Fitting an antibody to the strands of a PqqD family protein

A patch of protein surface that mixes grease with charge asks two things of a binder. On this PqqD family protein, valines, leucines and a tyrosine lie beside arginines and an aspartate, along strands and their connecting loops. An antibody has to cover the nonpolar side chains without stranding the charged ones away from water or a partner.

The target sequence: MLAPAEMSADACPQRSEHVQARKVGRDTLVVHLLLKQYHVLNHIAGRIWDLADGTHSGDDIAATIAAEFNADRGAVGDDVANTLQLLTDLRLIELKVAP

The starting antibody Fv, heavy and light chains: VH: QVQLVQSGAEVKKPGSSVKVSCKASGYTSDLDLLHWVRQAPGQGLEWIGYIIIFISFAEYNQKFKDKATITADESTNTAYMELSSLRSEDTAVYYCARMDDPSDYWGQGTLVTVSS VL: DIQMTQSPSTLSASVGDRVTITCSASSSVDYLHWYQQKPGKAPKLLIYTASNLQSGVPARFSGSGSGTEFTLTISSLQPDDFATYYCHQSEYYPFTFGQGTKVEVK

This is the structural model for those sequences.
């Protein structure tokens, strides 16, 4: 059992190489190919997933989401952090320090 | 290139059930959706649901949640749709399809006729 | 459910005519598609995501529109184009089709 990764300002979430995703309607279906597990991400979580490409910090993602959805930056920050932590716990993303 | 081959026409009595199959051949992605769509005689198209065969994940039009059960057998790359408690208004051609743009592959359709 | 309403329901036309079919969605959608269907055959995709012509579909077919109002246009009707046309949205569950527009010989 691995301890949850700690989200830091420098961490850049990156989708696992063992995961594939596809859009279905407004949802994003994410499948871990080795674990044969699936998860359905709503529209906002799907956008967070799209931005988790190893080049955006959690703060960068939050700023982008807040702008895209015309939403309060503080509230979005908490939601993005919680979403990224959940995706990490599910082994769908990894937290990398930007080079 | 994908080919979808469905099971043959069925004539059923009210109250019974039917299971339609759709075998996919050719290369497919593990996350490809296989949709079920119906068309009553002289009527339009109606989306029933889809399945991802690789993980047996199905999503339904809520209208059909108590009517249709979509399942799969990954080893044969085949999807199934079972219709229960058949009534005359369930008479239709039932299609399976890969219809997530730009995909456009349809089975030949299976006519299910419900009559006494 | 997003209702898709097509107009007209039936259209009589001659070879060479410009044909316009409209699709009205009860709420805004981005993923709007057009299908052609001939009797006894499965539907065939013509246009995906409002305006993108499917591979192998003749250039006389075009789609336009956004939001709640969409149009399929056949610039010069050919004998092969007499068929029923459906719009379809694949954005919000349940995915839905318009009631269809039958284009028939005048």
């Amino acid at each position: 059992m691995l301890a949850p990764a700690e989200m830091s300002a420098d961490a850049c979430p990156q989708r696992s190489e063992h995961v594939q995703a596809r859009k279905v309607g407004r949802d994003t279906l994410v499948v871990h190919l080795l674990l044969k597990q699936y998860h359905v991400l709503n529209h906002i979580a799907g956008r967070i997933w799209d931005l988790a490409d190893g080049t955006h910090s959690g703060d960068d993602i939050a700023a982008t989401i807040a702008a895209e959805f015309n939403a309060d930056r503080g509230a979005v920050g908490d939601d993005v952090a919680n979403t990224l932590q959940l995706l990490t716990d599910l082994r769908l993303i990894e937290l990398k320090v930007a080079p | 290139q994908v080919q979808l081959v469905q099971s043959g026409a069925e004539v059923k009595k009210p109250g019974s059930s039917v299971k339609v199959s759709c075998k996919a051949s050719g290369y497919t992605s593990d996350l490809d959706l296989l949709h079920w769509v119906r068309q009553a005689p002289g009527q339009g198209l109606e989306w029933i649901g889809y399945i991802i065969i690789f993980i047996s994940f199905a999503e339904y039009n809520q209208k059909f949640k108590d009517k249709a059960t979509i399942t799969a057998d990954e080893s044969t790359n085949t999807a199934y749709m079972e219709l229960s408690s058949l009534r005359s208004e369930d008479t239709a051609v039932y299609y399976c399809a890969r219809m997530d743009d730009p995909s456009d592959y349809w089975g030949q359709g299976t006519l299910v006729t419900v009559s006494s | 459910d997003i209702q898709m309403t097509q107009s007209p329901s039936t259209l009589s036309a001659s070879v060479g005519d410009r044909v316009t079919i409209t699709c009205s969605a009860s709420s805004s959608v981005d993923y709007l598609h057009w299908y052609q269907q001939k009797p006894g055959k499965a539907p065939k995709l013509l246009i995906y995501t409002a305006s993108n012509l499917q591979s192998g579909v003749p250039a006389r077919f075009s789609g336009s529109g956004s939001g709640t109002e969409f149009t399929l246009t056949i610039s010069s009707l050919q004998p092969d184009d007499f068929a029923t046309y459906y719009c379809h949205q694949s954005e919000y569950y349940p995915f839905t089709f318009g009631q269809g527009t039958k284009v028939e010989v005048k």

All structures and outcomes here were predicted, and no affinity was measured. Numbering runs sequentially along each chain. Antibody residues are marked heavy or light, and unmarked residues belong to the target. Each candidate was made from the parent, the best design up to that point.

At the start, heavy CDR-H1 met R22 and its neighbors, and heavy CDR-H2 spread across V24, L29, V31, L33, Y38 and V40. Light CDR-L3 held the loop at G25 and R26.

The first candidate combined heavy I52W with light Y31H, which left predicted binding on par with the parent. In CDR-H2, the isoleucine had reached only L29, while the broad tryptophan also covered V30 and V31. Light 31, in CDR-L1, grazed G25 either way. The extra coverage may have been offset elsewhere, since heavy E74 lost a salt bridge to K36 and heavy R98 came near the like-charged R22.

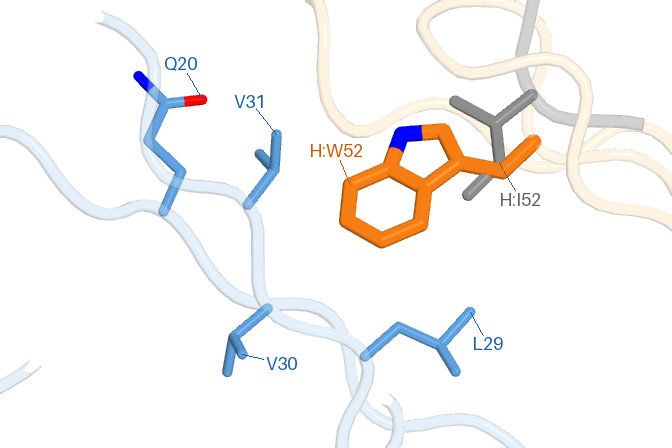
Heavy I52W beside Q20, L29, V30 and V31, with the old side chain in gray, the new one in orange and the target in blue. In every panel, a dashed line is a polar contact in that particular model; the discussion ignores those that don't recur across predictions.

The predicted verdict on heavy L31I, light N52K and light F95L was unchanged binding. Isoleucine kept the leucine's contacts, including a backbone hydrogen bond to R22, and light 52 stayed clear of the target. Light 95 lost its contact with G25 at no apparent net cost.

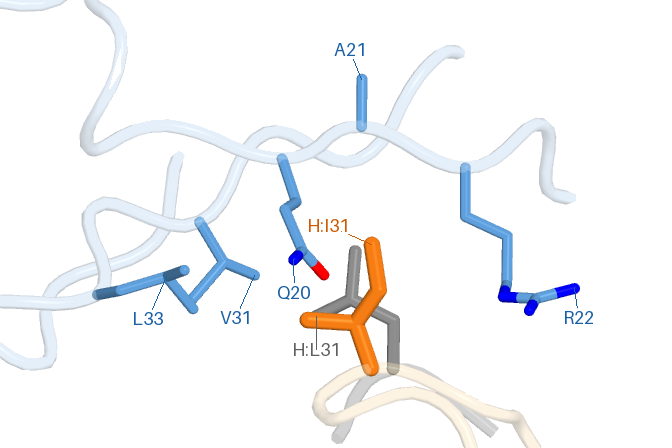
Heavy L31I with Q20, A21, R22, V31 and L33.

Heavy F54V with light F95Q was computed to be detrimental to binding. The CDR-H2 phenylalanine had rested against L33 and K36, and the short valine reached neither. Glutamine let go of G25, but leucine had done so harmlessly, which cast more suspicion on the heavy swap.

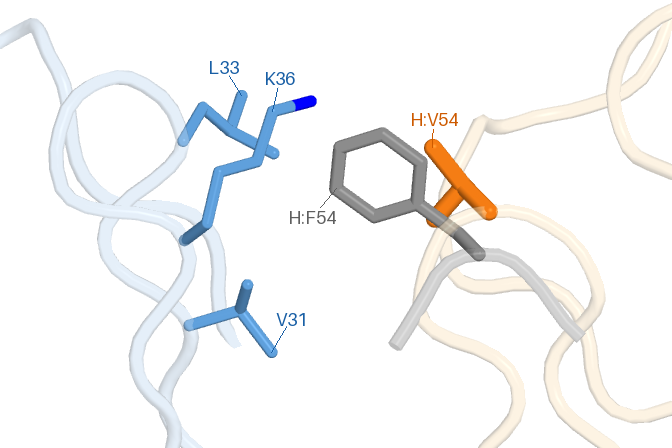
Heavy F54V with V31, L33 and K36.

The heavy F54K, light Y92F variant was predicted to bind less avidly than the parent. Lysine made no lasting contact, perhaps because its charge suited neither greasy L33 nor positive K36. Light F92 still lay against R26 but lacked the hydroxyl for a hydrogen bond. Either loss could have mattered.

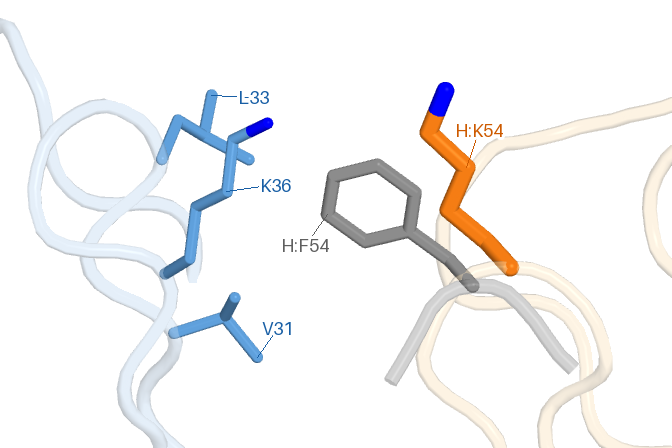
Heavy F54K with V31, L33 and K36.

Heavy D32N, heavy Y50R and light Y92G made the antibody bind far worse in the prediction. They removed the charge paired with R22, put an arginine where a ring had covered V24, and deleted the side chain holding R26. The complex could not be placed reliably, so there were no new contacts to read.

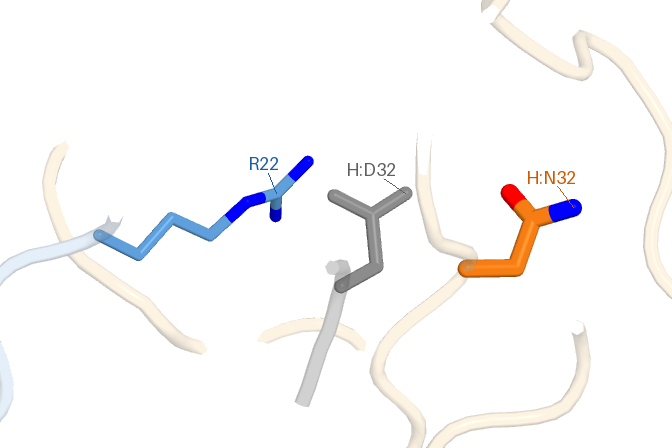
Heavy D32N with R22.

Heavy L31I with light E91F did not move predicted binding. Isoleucine again stood in for leucine. Light F91 gave up the glutamate's salt bridge to R26 but still lay against it and kept the backbone hydrogen bond, which suggested the charge was dispensable. The hydrogen bond from light Y92 disappeared too.

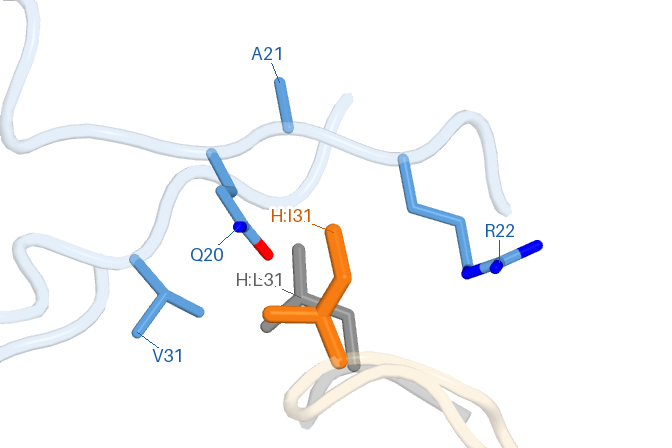
Heavy L31I with Q20, A21, R22 and V31.

Heavy L33I, heavy I52W and light Y93K were predicted to make a binder superior to the parent, and this candidate took its place. Heavy I33 kept the leucine's contacts with R22 and V24. The tryptophan stretched across R22, L29, V30 and V31, while heavy Y50 and heavy F57 closed in on L29. Light Y93 had only brushed V24 and D27, whereas lysine formed a salt bridge with D27. Tryptophan had brought no net gain earlier, so the new charge pair or the combination may have been responsible.

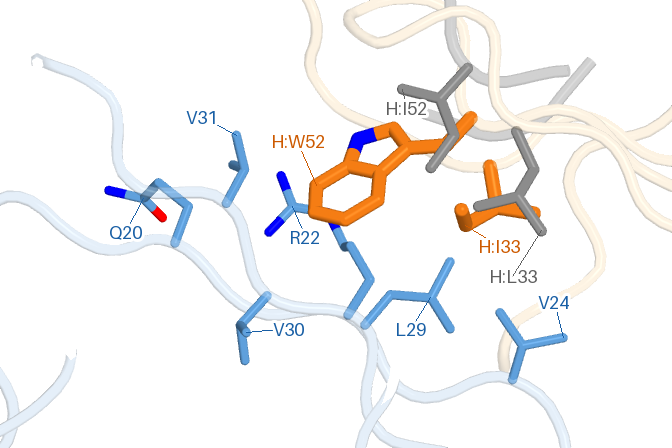
Heavy I52W and heavy L33I with Q20, R22, V24, L29, V30 and V31.

The computed verdict on heavy F54L with light Y31H was improved binding, and both swaps were carried into the new parent. Oddly, both loosened their own contacts. Leucine only skimmed Q20, V31 and L33, where phenylalanine had pressed on the latter two, and histidine eased away from G25. Meanwhile heavy W52 reached Q20 and heavy D32 settled against R22. Leucine, unlike valine or lysine earlier, stayed within reach and may have let its neighbors seat better, but the contacts did not clearly explain the gain.

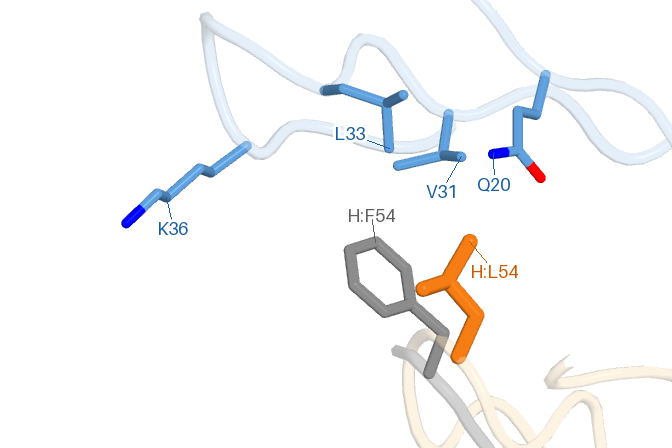
Heavy F54L with Q20, V31, L33 and K36.

For predicted binding, heavy L31A, heavy W52Y and light F95W were strongly detrimental. Heavy 31 had already drifted off the target, and light W95 kept the contacts with V24 and G25. The visible loss was at heavy 52, where tyrosine held R22, L29 and V31 but missed Q20, A21 and V30. A single ring was probably too small to span these strands.

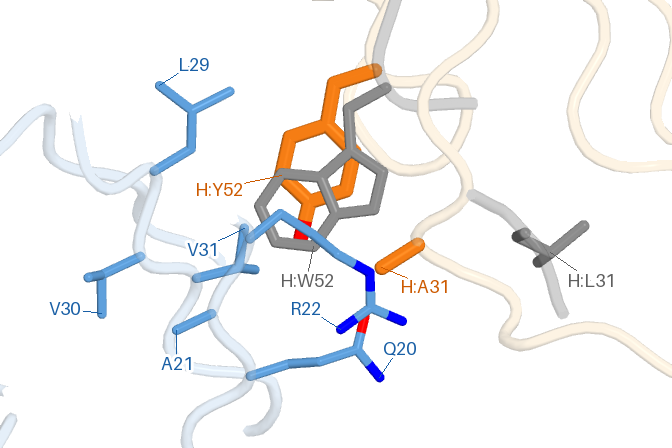
Heavy W52Y and heavy L31A with Q20, A21, R22, L29, V30 and V31.

The heavy D32S, heavy E59N variant was expected to bind far less avidly than the parent. Serine, short and neutral, lost the salt bridge and hardly reached R22. Asparagine at heavy 59 removed a negative charge near D27, which should have been a relief, so the lost arginine pairing was the likelier cause.

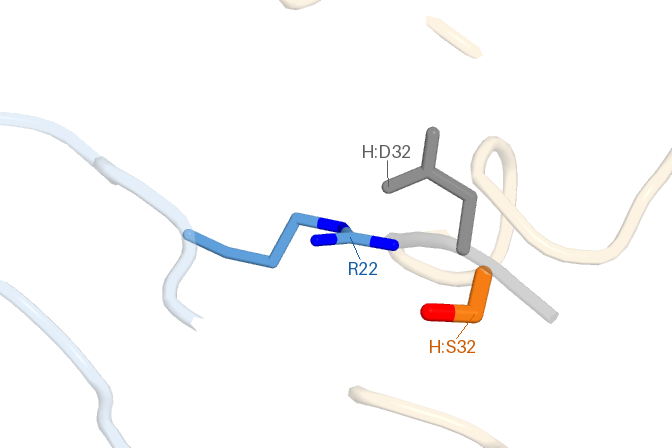
Heavy D32S with R22.

Heavy Y50Q, heavy L54V and light Y92K made modelled binding far worse. Polar glutamine replaced the ring over V24 and L29, valine shortened heavy 54, and lysine put a positive charge where tyrosine had held R26. No dependable arrangement of the complex emerged, leaving the blame undivided.

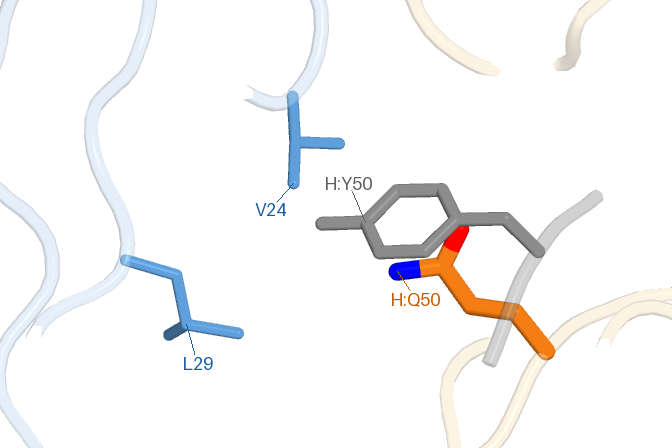
Heavy Y50Q with V24 and L29.

Heavy D100S with light S90R left predicted binding where it was. The CDR-H3 aspartate had only grazed K23, and serine lost that touch. Light 90 remained at the fringe of G25 despite its new bulk. Neither seemed to carry much of the interface.

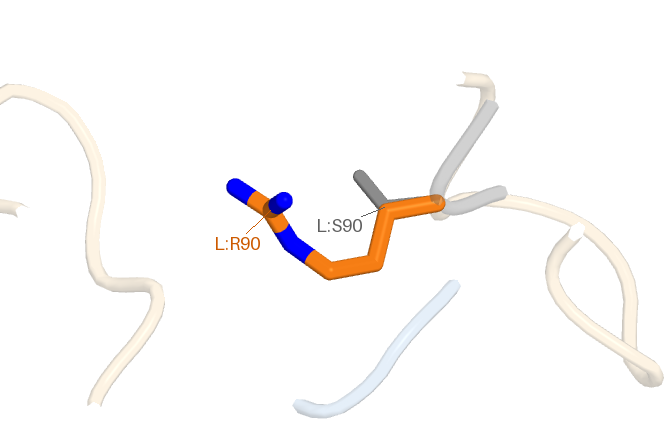
Light S90R, with no target residue near enough to draw.

In terms of computed binding, heavy W52M, light H31Y and light Y92K made the antibody far inferior to the parent. Methionine kept only L29 from the tryptophan's wide footprint. Light K92 stayed against R26 but traded a hydrogen bond for like charge. The restored light Y31 regained G25 and heavy D100 paired with R22, evidently without making up the difference.

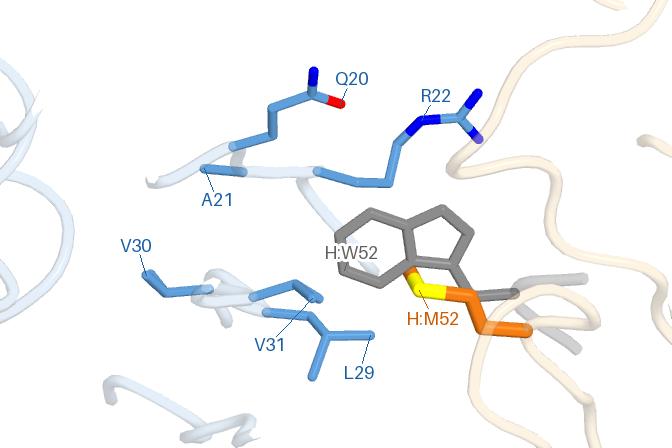
Heavy W52M with Q20, A21, R22, L29, V30 and V31.

The predicted verdict on heavy I55Y with heavy F57V was unchanged binding. Tyrosine kept V31 and exchanged Y38 for Q20 and L33. Valine held Y38 but lost L29 and V40. Heavy E59 left the vicinity of D27 to meet Y38 and V40, so this end of CDR-H2 appeared able to redistribute its contacts. Light Y92 again lost its hydrogen bond without a net penalty.

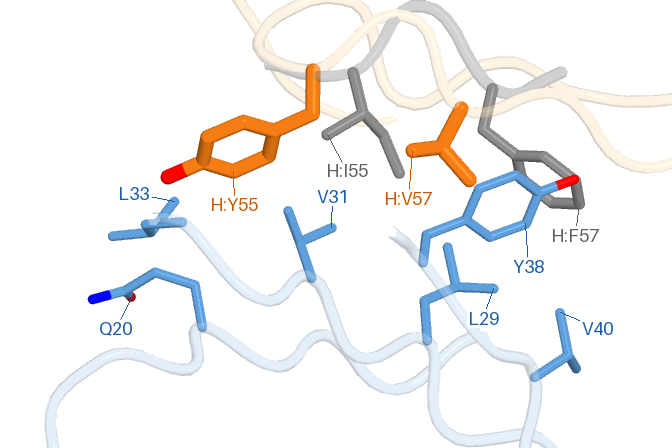
Heavy I55Y and heavy F57V with Q20, L29, V31, L33, Y38 and V40.

Heavy I33T, heavy H35T and light S90K were computed to be strongly detrimental. Threonine at heavy 33 kept R22 but lost V24, and heavy 35 lost its faint touch on the same valine. Light 90 stayed marginal, as it had with arginine. Uncovering V24 was the most plausible cost.

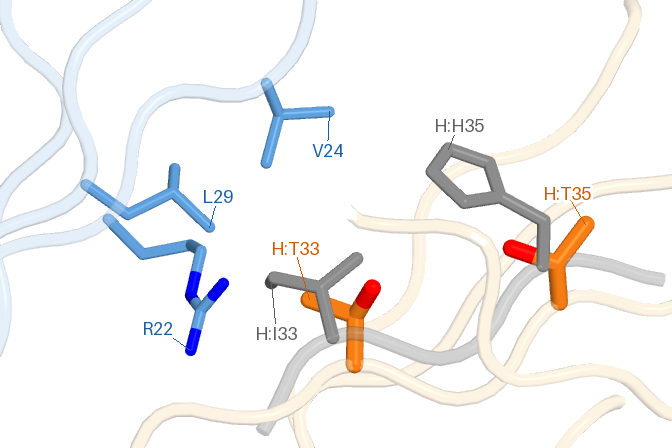
Heavy I33T and heavy H35T with R22, V24 and L29.

The heavy E59F, light Y92K variant was predicted to bind far less avidly than the parent. Phenylalanine removed the like charge near D27 but found no contact. Lysine left R26, and the backbone hydrogen bond from light E91 went too. Repulsion from R26 would fit, although heavy 59 could not be cleared, since both of its replacements came in candidates computed to be much weaker.

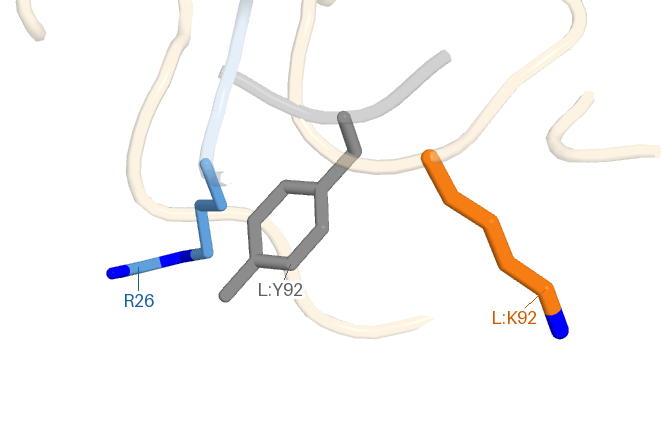
Light Y92K with R26.

Heavy D30E, heavy Y50V and light S90G made the antibody bind far worse in the model. Glutamate kept the charge of heavy D30 yet lost its salt bridge to R22, suggesting that length mattered. Valine still met V24 but fell short of L29. Light 90 remained barely involved.

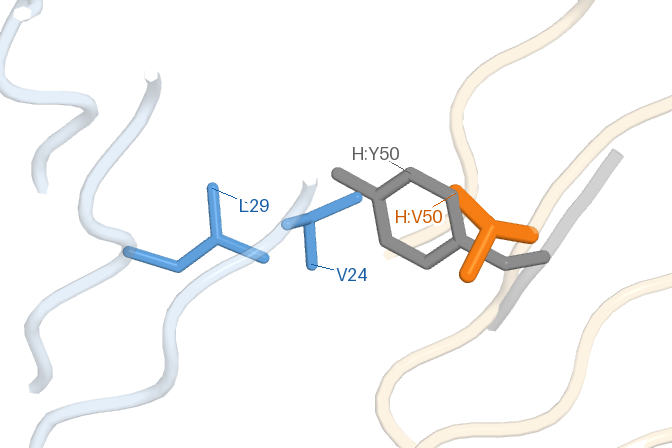
Heavy Y50V with V24 and L29.

The best design overall came from the eighth candidate and carried heavy L33I, I52W and F54L with light Y31H and Y93K. It was predicted to bind far better than the start, with a confidently modelled interface.

Its sequence: VH: QVQLVQSGAEVKKPGSSVKVSCKASGYTSDLDILHWVRQAPGQGLEWIGYIWILISFAEYNQKFKDKATITADESTNTAYMELSSLRSEDTAVYYCARMDDPSDYWGQGTLVTVSS VL: DIQMTQSPSTLSASVGDRVTITCSASSSVDHLHWYQQKPGKAPKLLIYTASNLQSGVPARFSGSGSGTEFTLTISSLQPDDFATYYCHQSEYKPFTFGQGTKVEVK

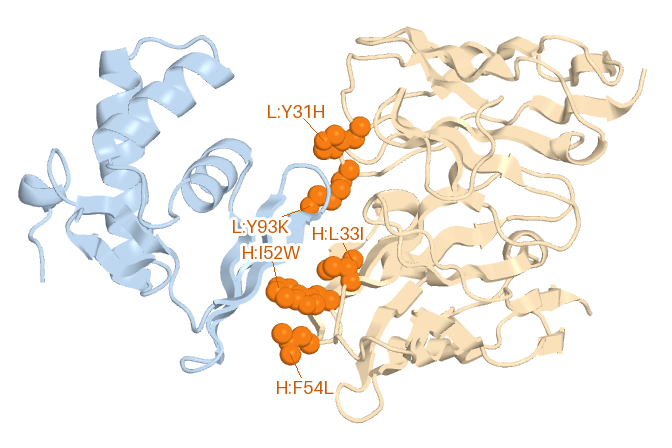
The final complex, with the target in pale blue, the antibody in pale orange and side chains that differ from the start as orange spheres.

The predictions favor broad nonpolar cover over the strands, with matched charges alongside, though every swap was tested in company. The center of that cover is tryptophan at heavy 52, supported by tyrosine at heavy 50 over V24 and L29 and a hydrophobic side chain such as isoleucine at heavy 33. Leucine suits heavy 54. They favor aspartates at heavy 30 and 32 for R22, lysine at light 93 for D27, and tyrosine at light 92 against R26, where the ring seems to matter more than the hydrogen bond.

Heavy 31, 55, 57 and 100 and light 91 appear more forgiving. What the predictions argue against is shrinking heavy 50 or 52, putting polar residues over V24, removing the charge at heavy 32, and facing R26 with a lysine at light 92.